# Shaping a minibinder against a Pseudomonas histidine kinase

A tryptophan, with its broad indole ring, is the most distinctive residue of the site considered here. It lies on a helix of a Pseudomonas histidine kinase, near a leucine, several acidic residues and a loop. The starting binder has 66 residues and faces this surface with two helices.

The target, possibly a single domain of the kinase: MLNGHEWQQLHAAFLSNSQTLMCRADECLSHLELISDDRDAMECLLSTLQHLAREAHTHGIATVCGFARQLHDLLDSATAARQLPPKALPALKRCFVLMSWQLELIDPRSGSLTLDESEERDLLNAFACQCGLGARKENRGITPSWQVNPEQCDVPLT

The starting binder: MTDDERERREYRRAYYERVARYIRHRSELIDELVRDNPDMSDEEIARIRAHDAGEAAQLLRIAASL

The two are predicted to dock like this:
Amino acid sequence: MLNGHEWQQLHAAFLSNSQTLMCRADECLSHLELISDDRDAMECLLSTLQHLAREAHTHGIATVCGFARQLHDLLDSATAARQLPPKALPALKRCFVLMSWQLELIDPRSGSLTLDESEERDLLNAFACQCGLGARKENRGITPSWQVNPEQCDVPLT
Amino acid sequence: MTDDERERREYRRAYYERVARYIRHRSELIDELVRDNPDMSDEEIARIRAHDAGEAAQLLRIAASL
Repeated sequence: MLNGHEWQQLHAAFLSNSQTLMCRADECLSHLELISDDRDAMECLLSTLQHLAREAHTHGIATVCGFARQLHDLLDSATAARQLPPKALPALKRCFVLMSWQLELIDPRSGSLTLDESEERDLLNAFACQCGLGARKENRGITPSWQVNPEQCDVPLT
Repeated sequence: MTDDERERREYRRAYYERVARYIRHRSELIDELVRDNPDMSDEEIARIRAHDAGEAAQLLRIAASL
């Protein structure tokens, strides 16, 4: 059974491959700091996120898979609008920083993550907002109002 | 000490080191957040720090169990 240290040992290739993908992402982000509409760097980031999502899916890390897919879709939508606004790049980098920590801190016994998913959601929302993609109120009425925590009207993190 | 025991000790040590780096990283981010938002209430600051401490404690428990 894939619990405890056996998960880490059986999935060592995933962790190594993911580290390589994160290094590639860091290089692409550095290029975007110099040229904010560098399309080759943006395409590299999109490809990297797709590859990471596929690796995470194959190895059963649903949190990383979902994060990478959502970030990919947001970035893809943002590049269709031509260029990243100046504040979008720092928000994008924060997403990759969190993703890097998720990968480094996977529980080696079970392959589960202990990091709170609310930060992931907040960072995705922040990136979407900086790209002009944060259309939450237009919604389709899918989330019932009783699922909204009344004590959580203001998200405190950033 | 067997090869398996040595590998587990080294792995636990490496995991502890990653947790320590994460804790430092989070502390620096929270300090920046507080600095950049001087209107933030003491209660909200305390809640953020408590959440971070809880997350750190969970990671340290994982490391201790390895």

Every structure and binding effect described here is computed, not measured. Each round makes one mutation in the incumbent, the best binder so far, and compares the two.

## Round 1: p.His25Tyr

Binder His25, on the first helix, lies against target Trp101 and forms a hydrogen bond with it. Changing it to tyrosine is expected to help, and the variant becomes the incumbent. The hydrogen bond goes, but Tyr25 stays against Trp101 and also reaches target Val97. Wider coverage of this nonpolar patch may be part of the benefit.

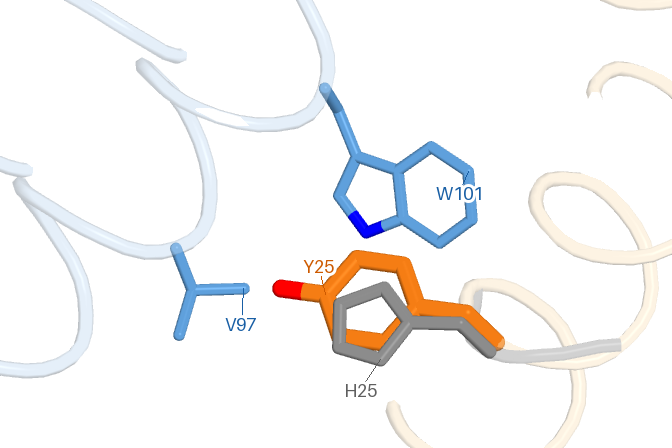
p.His25Tyr by target Val97 and Trp101, with the old binder laid onto the new pose; in the close-ups the old side chain is gray, the new one orange and target residues blue. Throughout, dashed lines are the polar contacts of just the one model drawn; some don't hold up in repeat predictions, and the text doesn't count them.

## Round 2: p.His51Arg

On the second helix, binder His51 makes a hydrogen bond to target Asp116. Arginine here is predicted to be tolerated, with no clear gain, so the incumbent stands. Arg51 lies against Asp116 in a salt bridge and forms a hydrogen bond to target Ser118. The cost of desolvating and ordering a long, charged side chain may offset these additions.

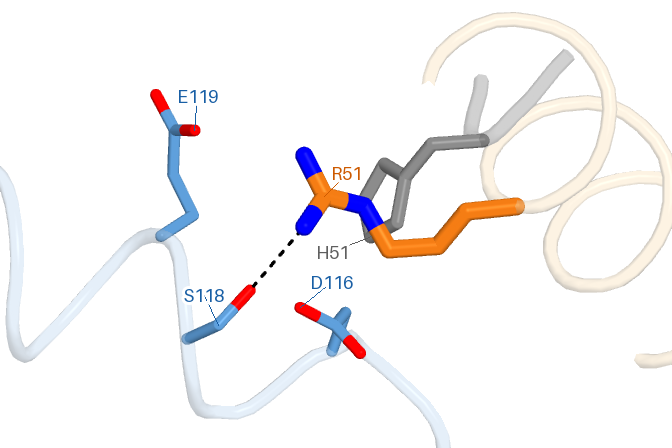
p.His51Arg with target Asp116, Ser118 and Glu119.

## Round 3: p.Leu59Tyr

Binder Leu59, also on the second helix, meets target Leu105 in a hydrophobic contact. Replacing it with tyrosine is predicted to be severely damaging. The binder adopts a different pose, in which Tyr59 has no lasting contact with the target. The long, rigid ring probably cannot fit the space that leucine fills.

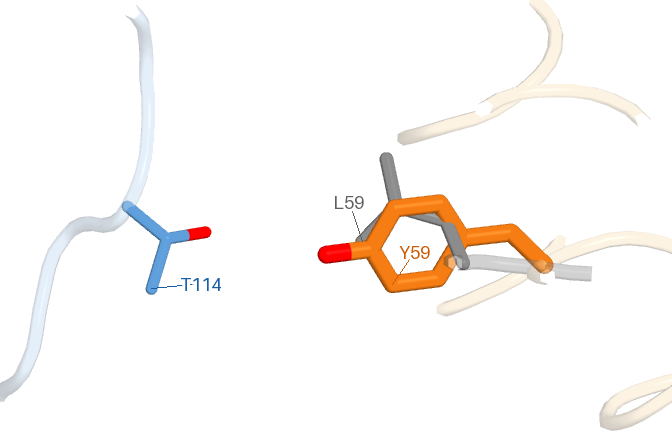
p.Leu59Tyr near target Thr114, with the old binder laid onto the new pose.

## Round 4: p.Arg21Val

Arg21, on the binder's first helix, rests against target Trp101 and forms a salt bridge with target Glu104. A valine in its place is expected to hurt. Val21 still touches Trp101, but the salt bridge is gone and the pose shifts, bringing binder Glu55 close to the like charge of target Glu119. Arginine seems to suit this spot because it serves both the ring and the acid.

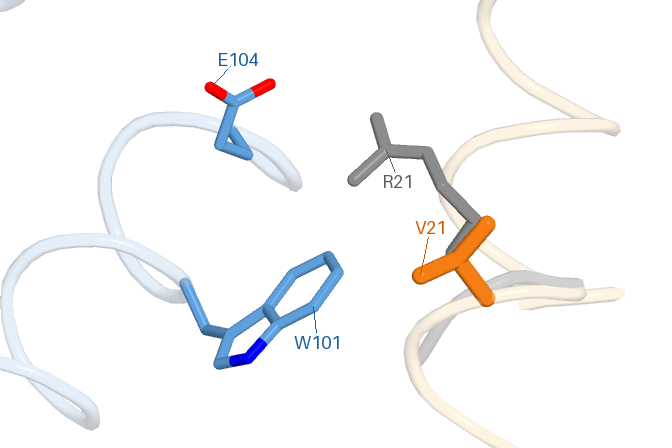
p.Arg21Val with target Trp101 and Glu104.

## Round 5: p.Leu33Val

Late in the first helix, binder Leu33 has no persistent target contact. Shortening it to valine is predicted to be neutral, and the incumbent is kept. Val33 touches target Trp146, while binder His51 settles against target Asp116. Trp146 lies toward the target's C terminus, outside the main site, and touching it appears to add little.

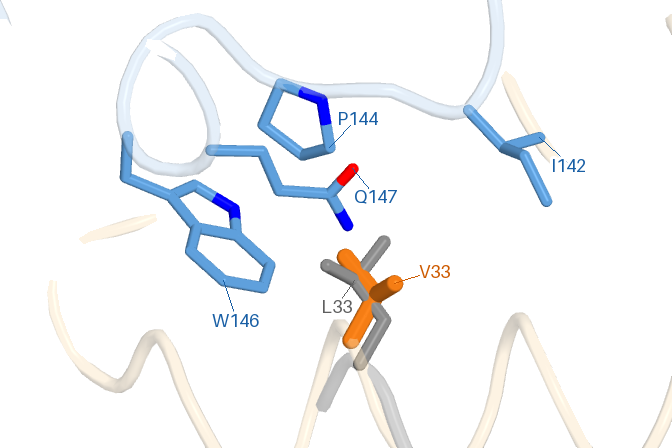
p.Leu33Val with target Ile142, Pro144, Trp146 and Gln147.

## Round 6: p.Tyr22Asp

Binder Tyr22 extends from the first helix to target Trp101, Leu105 and Leu115. Substituting aspartate is expected to hurt badly. The variant cannot be placed on the target with confidence, so its contacts are unknown. A likely cause is the exchange of a broad ring for a small charged group amid hydrophobic side chains.

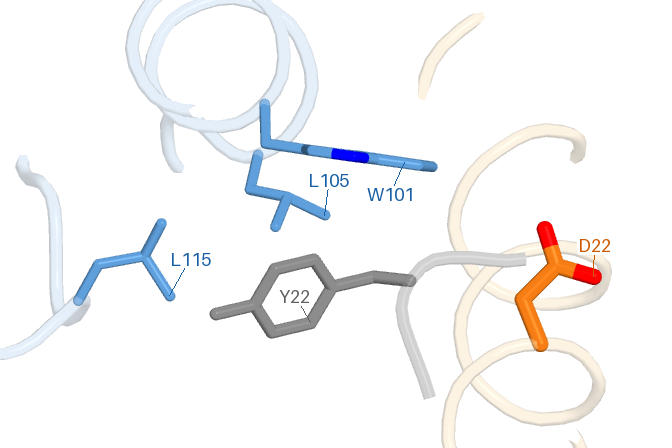
p.Tyr22Asp by target Trp101, Leu105 and Leu115, with the variant laid onto the earlier design's pose.

## Round 7: p.Gly54Glu

Gly54 sits in the binder's second helix and makes no regular contact with the target. Glutamate at this position is predicted to be highly damaging.

Glu54 finds no partner either, but other contacts change. Binder Glu55, Leu59 and Ile62 lose their packing against target Leu115, Leu105 and Asp107, respectively. Binder Tyr22 gains a hydrogen bond to target Glu119, binder Arg26 leans on that same residue, and binder Glu32 forms a salt bridge with target Arg94. The added bulk or charge may unseat the second helix, a loss the new contacts apparently cannot repay.

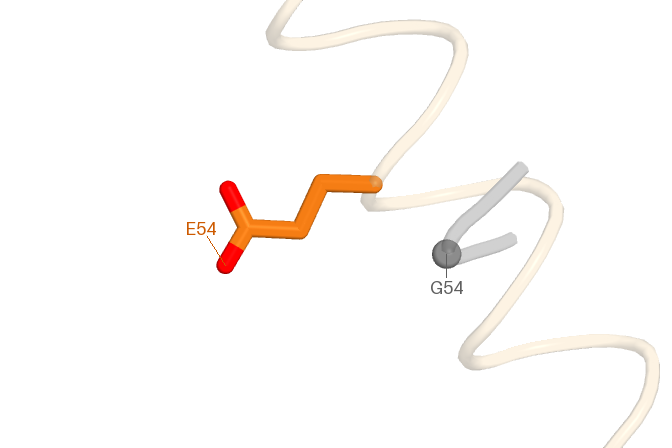
p.Gly54Glu, with no target residue close enough to be drawn.

## Round 8: p.Arg18Ile

From the first helix, binder Arg18 lies along target Glu104 and forms a hydrogen bond to its backbone. The mutation to isoleucine is expected to hurt. Ile18 touches target Glu104 and Leu105 without that bond, and binder His51 comes against target Asp116. The missing bond is a tempting explanation, but one substitution cannot separate it from the effect of side-chain shape.

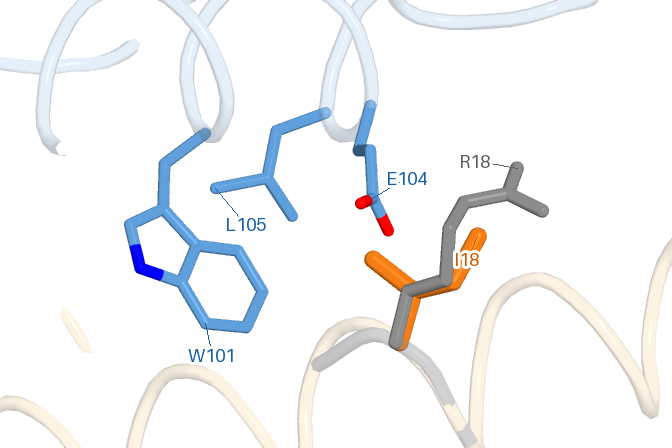
p.Arg18Ile with target Trp101, Glu104 and Leu105.

## Round 9: p.Glu44Asp

Binder Glu44, early in the second helix, does not consistently touch the target. Aspartate is predicted to be tolerated without improving on the incumbent. Asp44 meets target Pro144, away from the main site. Keeping the charge while trimming a methylene group probably changes little at so peripheral a position.

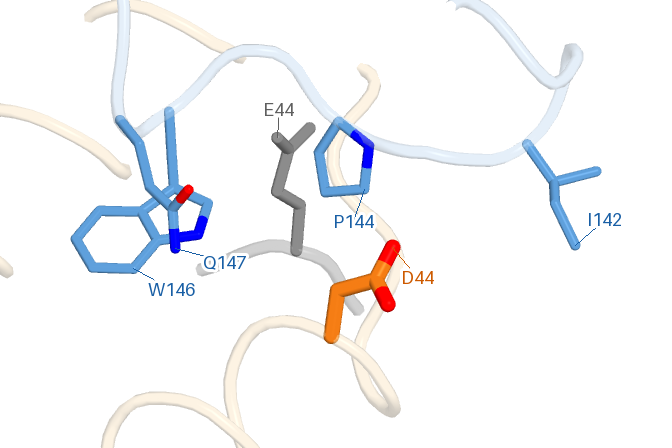
p.Glu44Asp with target Ile142, Pro144, Trp146 and Gln147.

## Round 10: p.Tyr15Val

Tyr15, on the binder's first helix, lies against target Leu105 and Pro108 and makes a hydrogen bond to the Leu105 backbone. With valine here, the mutation is predicted to be very damaging. No reliable pose emerges. Valine has neither the ring's reach nor its hydroxyl, and either loss could be responsible.

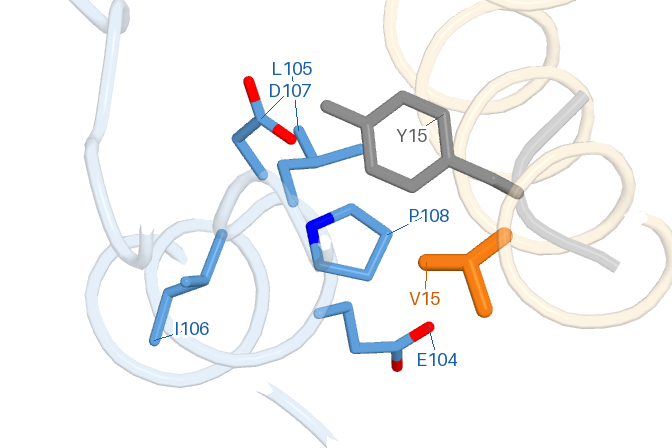
p.Tyr15Val by target Glu104, Leu105, Ile106, Asp107 and Pro108, with the variant laid onto the earlier design's pose.

## Round 11: p.Asp39Trp

Binder Asp39 lies in the loop between the helices, with no stable target contact. Introducing tryptophan is expected to make little difference, and it is not retained. Trp39 rests on target Asn149 and Pro150, while binder Arg8 and His51 pack against target Asn3 and Asp116, respectively. Even a large ring seems to earn little near the target's C terminus.

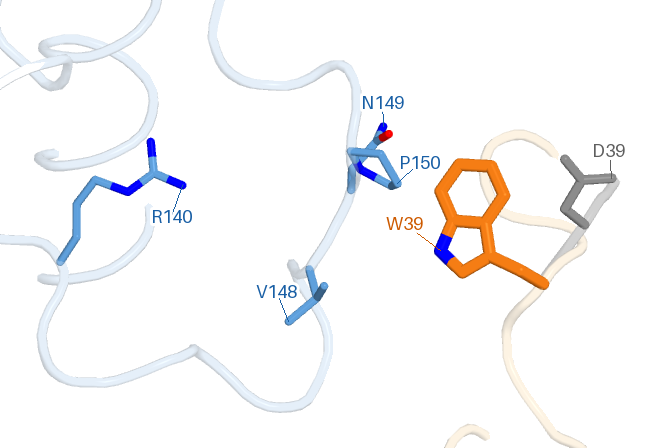
p.Asp39Trp with target Arg140, Val148, Asn149 and Pro150.

## Round 12: p.Leu59Val

This round replaces binder Leu59, the partner of target Leu105, with the shorter valine. The change is expected to hurt greatly. Val59 only grazes target Leu105, Thr114 and Leu115, and the pose shifts. Binder Tyr15 loses target Pro108, binder Glu55 approaches the like charge of target Asp116, and binder Arg8 picks up target Asn3. Together with round 3, this suggests a closely fitted space for which valine is too short and tyrosine too large.

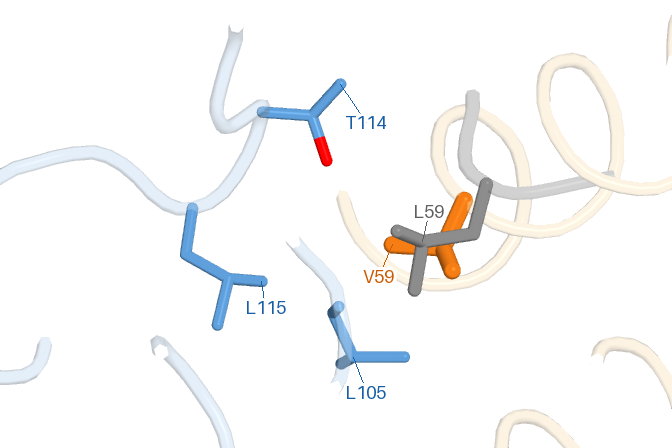
p.Leu59Val with target Leu105, Thr114 and Leu115.

## Round 13: p.Arg8His

Near the start of the first helix, binder Arg8 makes only glancing contact with target Asn3, Gly4 and His5 in the incumbent. Histidine here is predicted to be strongly damaging. His8 lies against target Arg109 in a shifted pose, where binder Leu59 leaves target Leu105 and binder Glu55 presses against the similarly charged target Asp116. Those changes could account for the harm, though Arg8's light contacts do not explain why the binder moves.

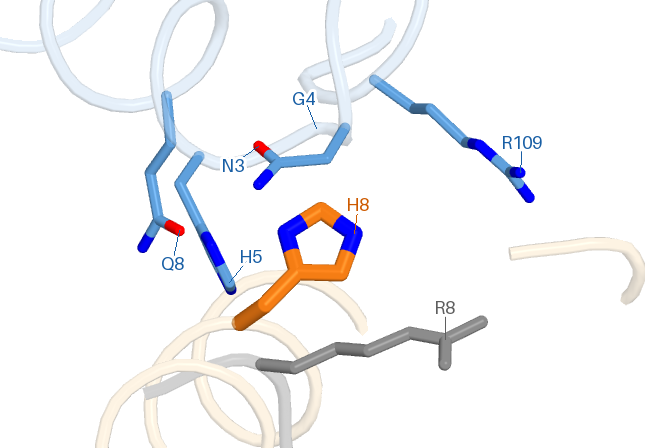
p.Arg8His with target Asn3, Gly4, His5, Gln8 and Arg109.

## Round 14: p.Tyr22Asn

Binder Tyr22, whose ring spans target Trp101, Leu105 and Leu115, now becomes asparagine. This mutation is expected to hurt severely. As with aspartate, the binder has no dependable placement. Since asparagine is uncharged, charge alone cannot explain both results, and the loss of the large aromatic surface is the likelier common cause.

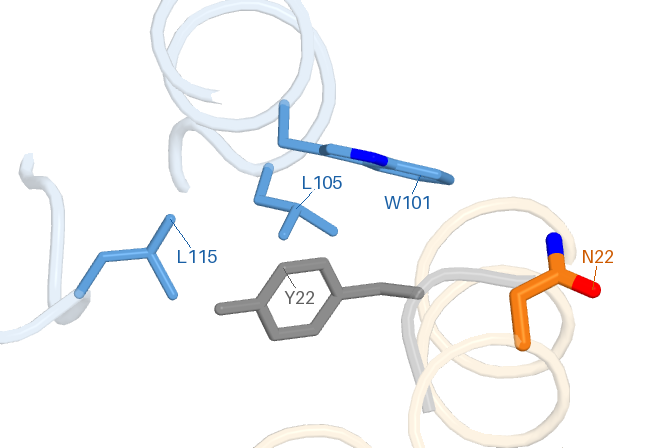
p.Tyr22Asn by target Trp101, Leu105 and Leu115, with the variant laid onto the earlier design's pose.

## Round 15: p.Leu33Phe

Binder Leu33, which lacks a regular target partner, is enlarged to phenylalanine. The substitution is predicted to be tolerated but no better, leaving the incumbent in place. Binder Phe33, Leu29 and Ile30 all gather against target Trp146, and binder His51 packs against target Asp116. As in round 5, contact with this outlying tryptophan seems to count for little.

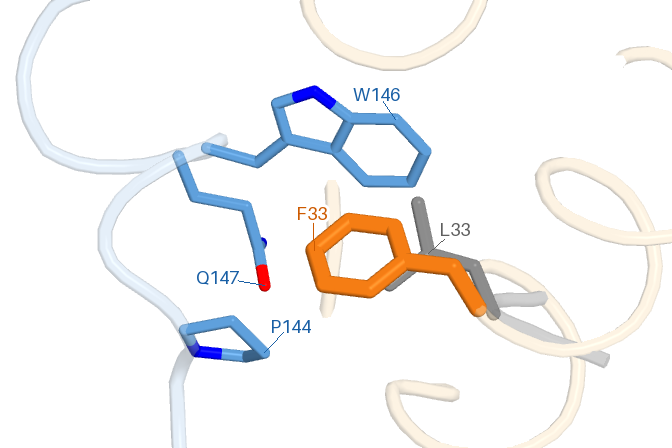
p.Leu33Phe with target Pro144, Trp146 and Gln147.

## Round 16: p.Tyr25Phe

Binder Tyr25 covers target Val97 and Trp101, and changing it to phenylalanine removes only its hydroxyl. The mutation is predicted to be highly damaging, and the modelled pose becomes uncertain. Ring coverage alone therefore seems insufficient to explain round 1. Histidine and tyrosine both carry a polar group, which may matter here, but Tyr25 shows no hydrogen bond to the target, so its contacts leave the result unexplained.

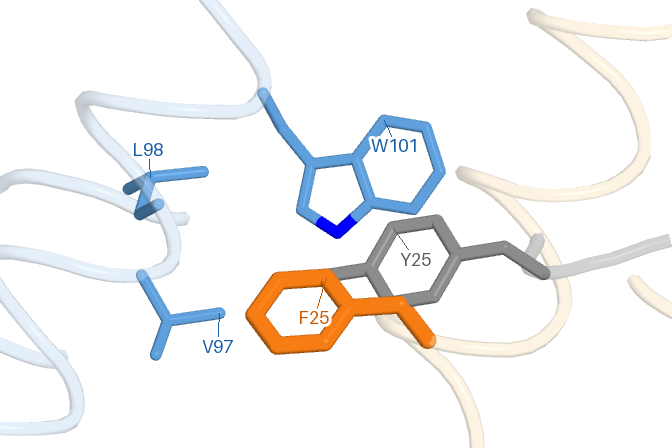
p.Tyr25Phe with target Val97, Leu98 and Trp101.

## Round 17: p.Glu7Asp

Binder Glu7, early in the first helix, just brushes target His5 and Gln9. Aspartate is expected to leave binding much as it is, and the incumbent remains. Asp7 keeps only a faint contact with His5. Neither acid engages the target closely, which probably explains the indifference.

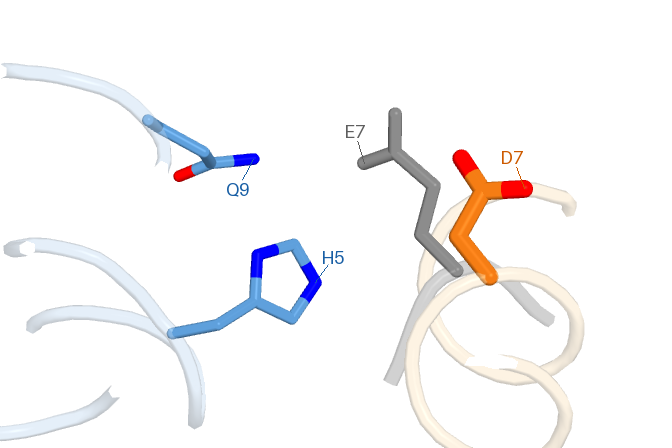
p.Glu7Asp with target His5 and Gln9.

## Round 18: p.Arg18Val

Valine now replaces binder Arg18, which lies along target Glu104 and bonds to its backbone. This mutation is predicted to be tolerated, though it does not displace the incumbent. Val18 touches target Glu104 and Leu105, just as isoleucine does in round 8, and also lacks the hydrogen bond. That bond thus appears dispensable. Isoleucine's extra carbon may fit poorly, but the contacts do not distinguish the two.

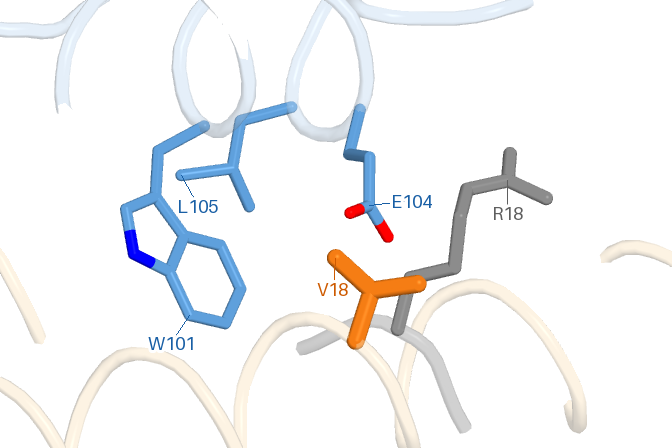
p.Arg18Val with target Trp101, Glu104 and Leu105.

## Round 19: p.Tyr11Ile

In the incumbent, binder Tyr11 on the first helix rests against target His5 and Pro108. Exchanging it for isoleucine is predicted to be advantageous, and this variant takes over as the incumbent. Ile11 keeps both partners, while binder Leu66 loses its packing against target Arg109. A compact aliphatic group may sit more comfortably here, although no new contact accounts for the gain.

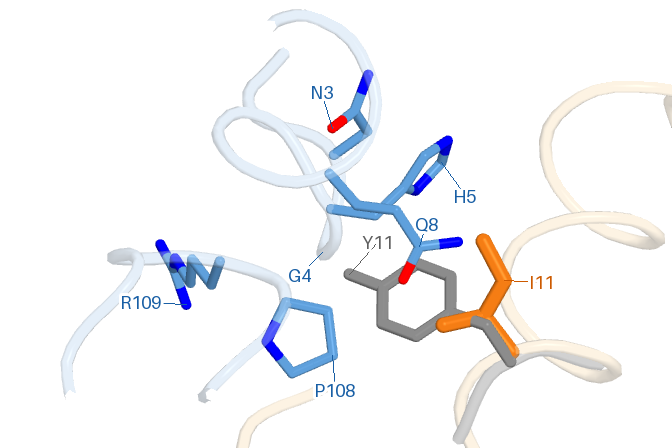
p.Tyr11Ile with target Asn3, Gly4, His5, Gln8, Pro108 and Arg109.

## The resulting design

The best design carries p.His25Tyr and p.Tyr11Ile. Together they are expected to help greatly relative to the starting binder, and the interface is modelled with confidence.

Its sequence is: MTDDERERREIRRAYYERVARYIRYRSELIDELVRDNPDMSDEEIARIRAHDAGEAAQLLRIAASL

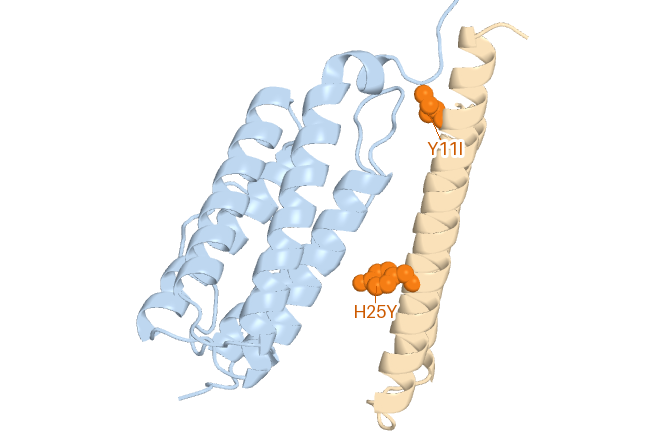
The whole final complex, with the target pale blue, the binder pale orange and the side chains that differ from the start shown as orange spheres.

## What this target wants from a binder

The predictions favor close coverage of the target's hydrophobic surface at Val97, Trp101, Leu105, Pro108 and Leu115. On the binder's first helix, that means tyrosines at 15, 22 and 25 and a compact hydrophobic residue, isoleucine, at 11. Arginine suits binder position 21, where it meets both target Trp101 and Glu104. Binder position 18 accepts arginine or valine, with isoleucine less favored, and position 8 prefers arginine to histidine.

On the binder's second helix, the predictions favor leucine at 59 against target Leu105, and glycine over glutamate at 54. Histidine and arginine serve about equally at binder position 51, opposite target Asp116.

The changes to avoid are small replacements for binder Tyr15 or Tyr22, removal of the Tyr25 hydroxyl, and a shorter or bulkier residue in place of Leu59. Shifted poses that bring binder Glu55 toward the charges of target Asp116 or Glu119 also accompany poorer predictions. The mutations tried at binder positions 7, 33, 39 and 44 bring no clear predicted benefit, even when they add contacts near the target's C terminus. Fit at the central hydrophobic surface appears to matter more than extra contact at its margins.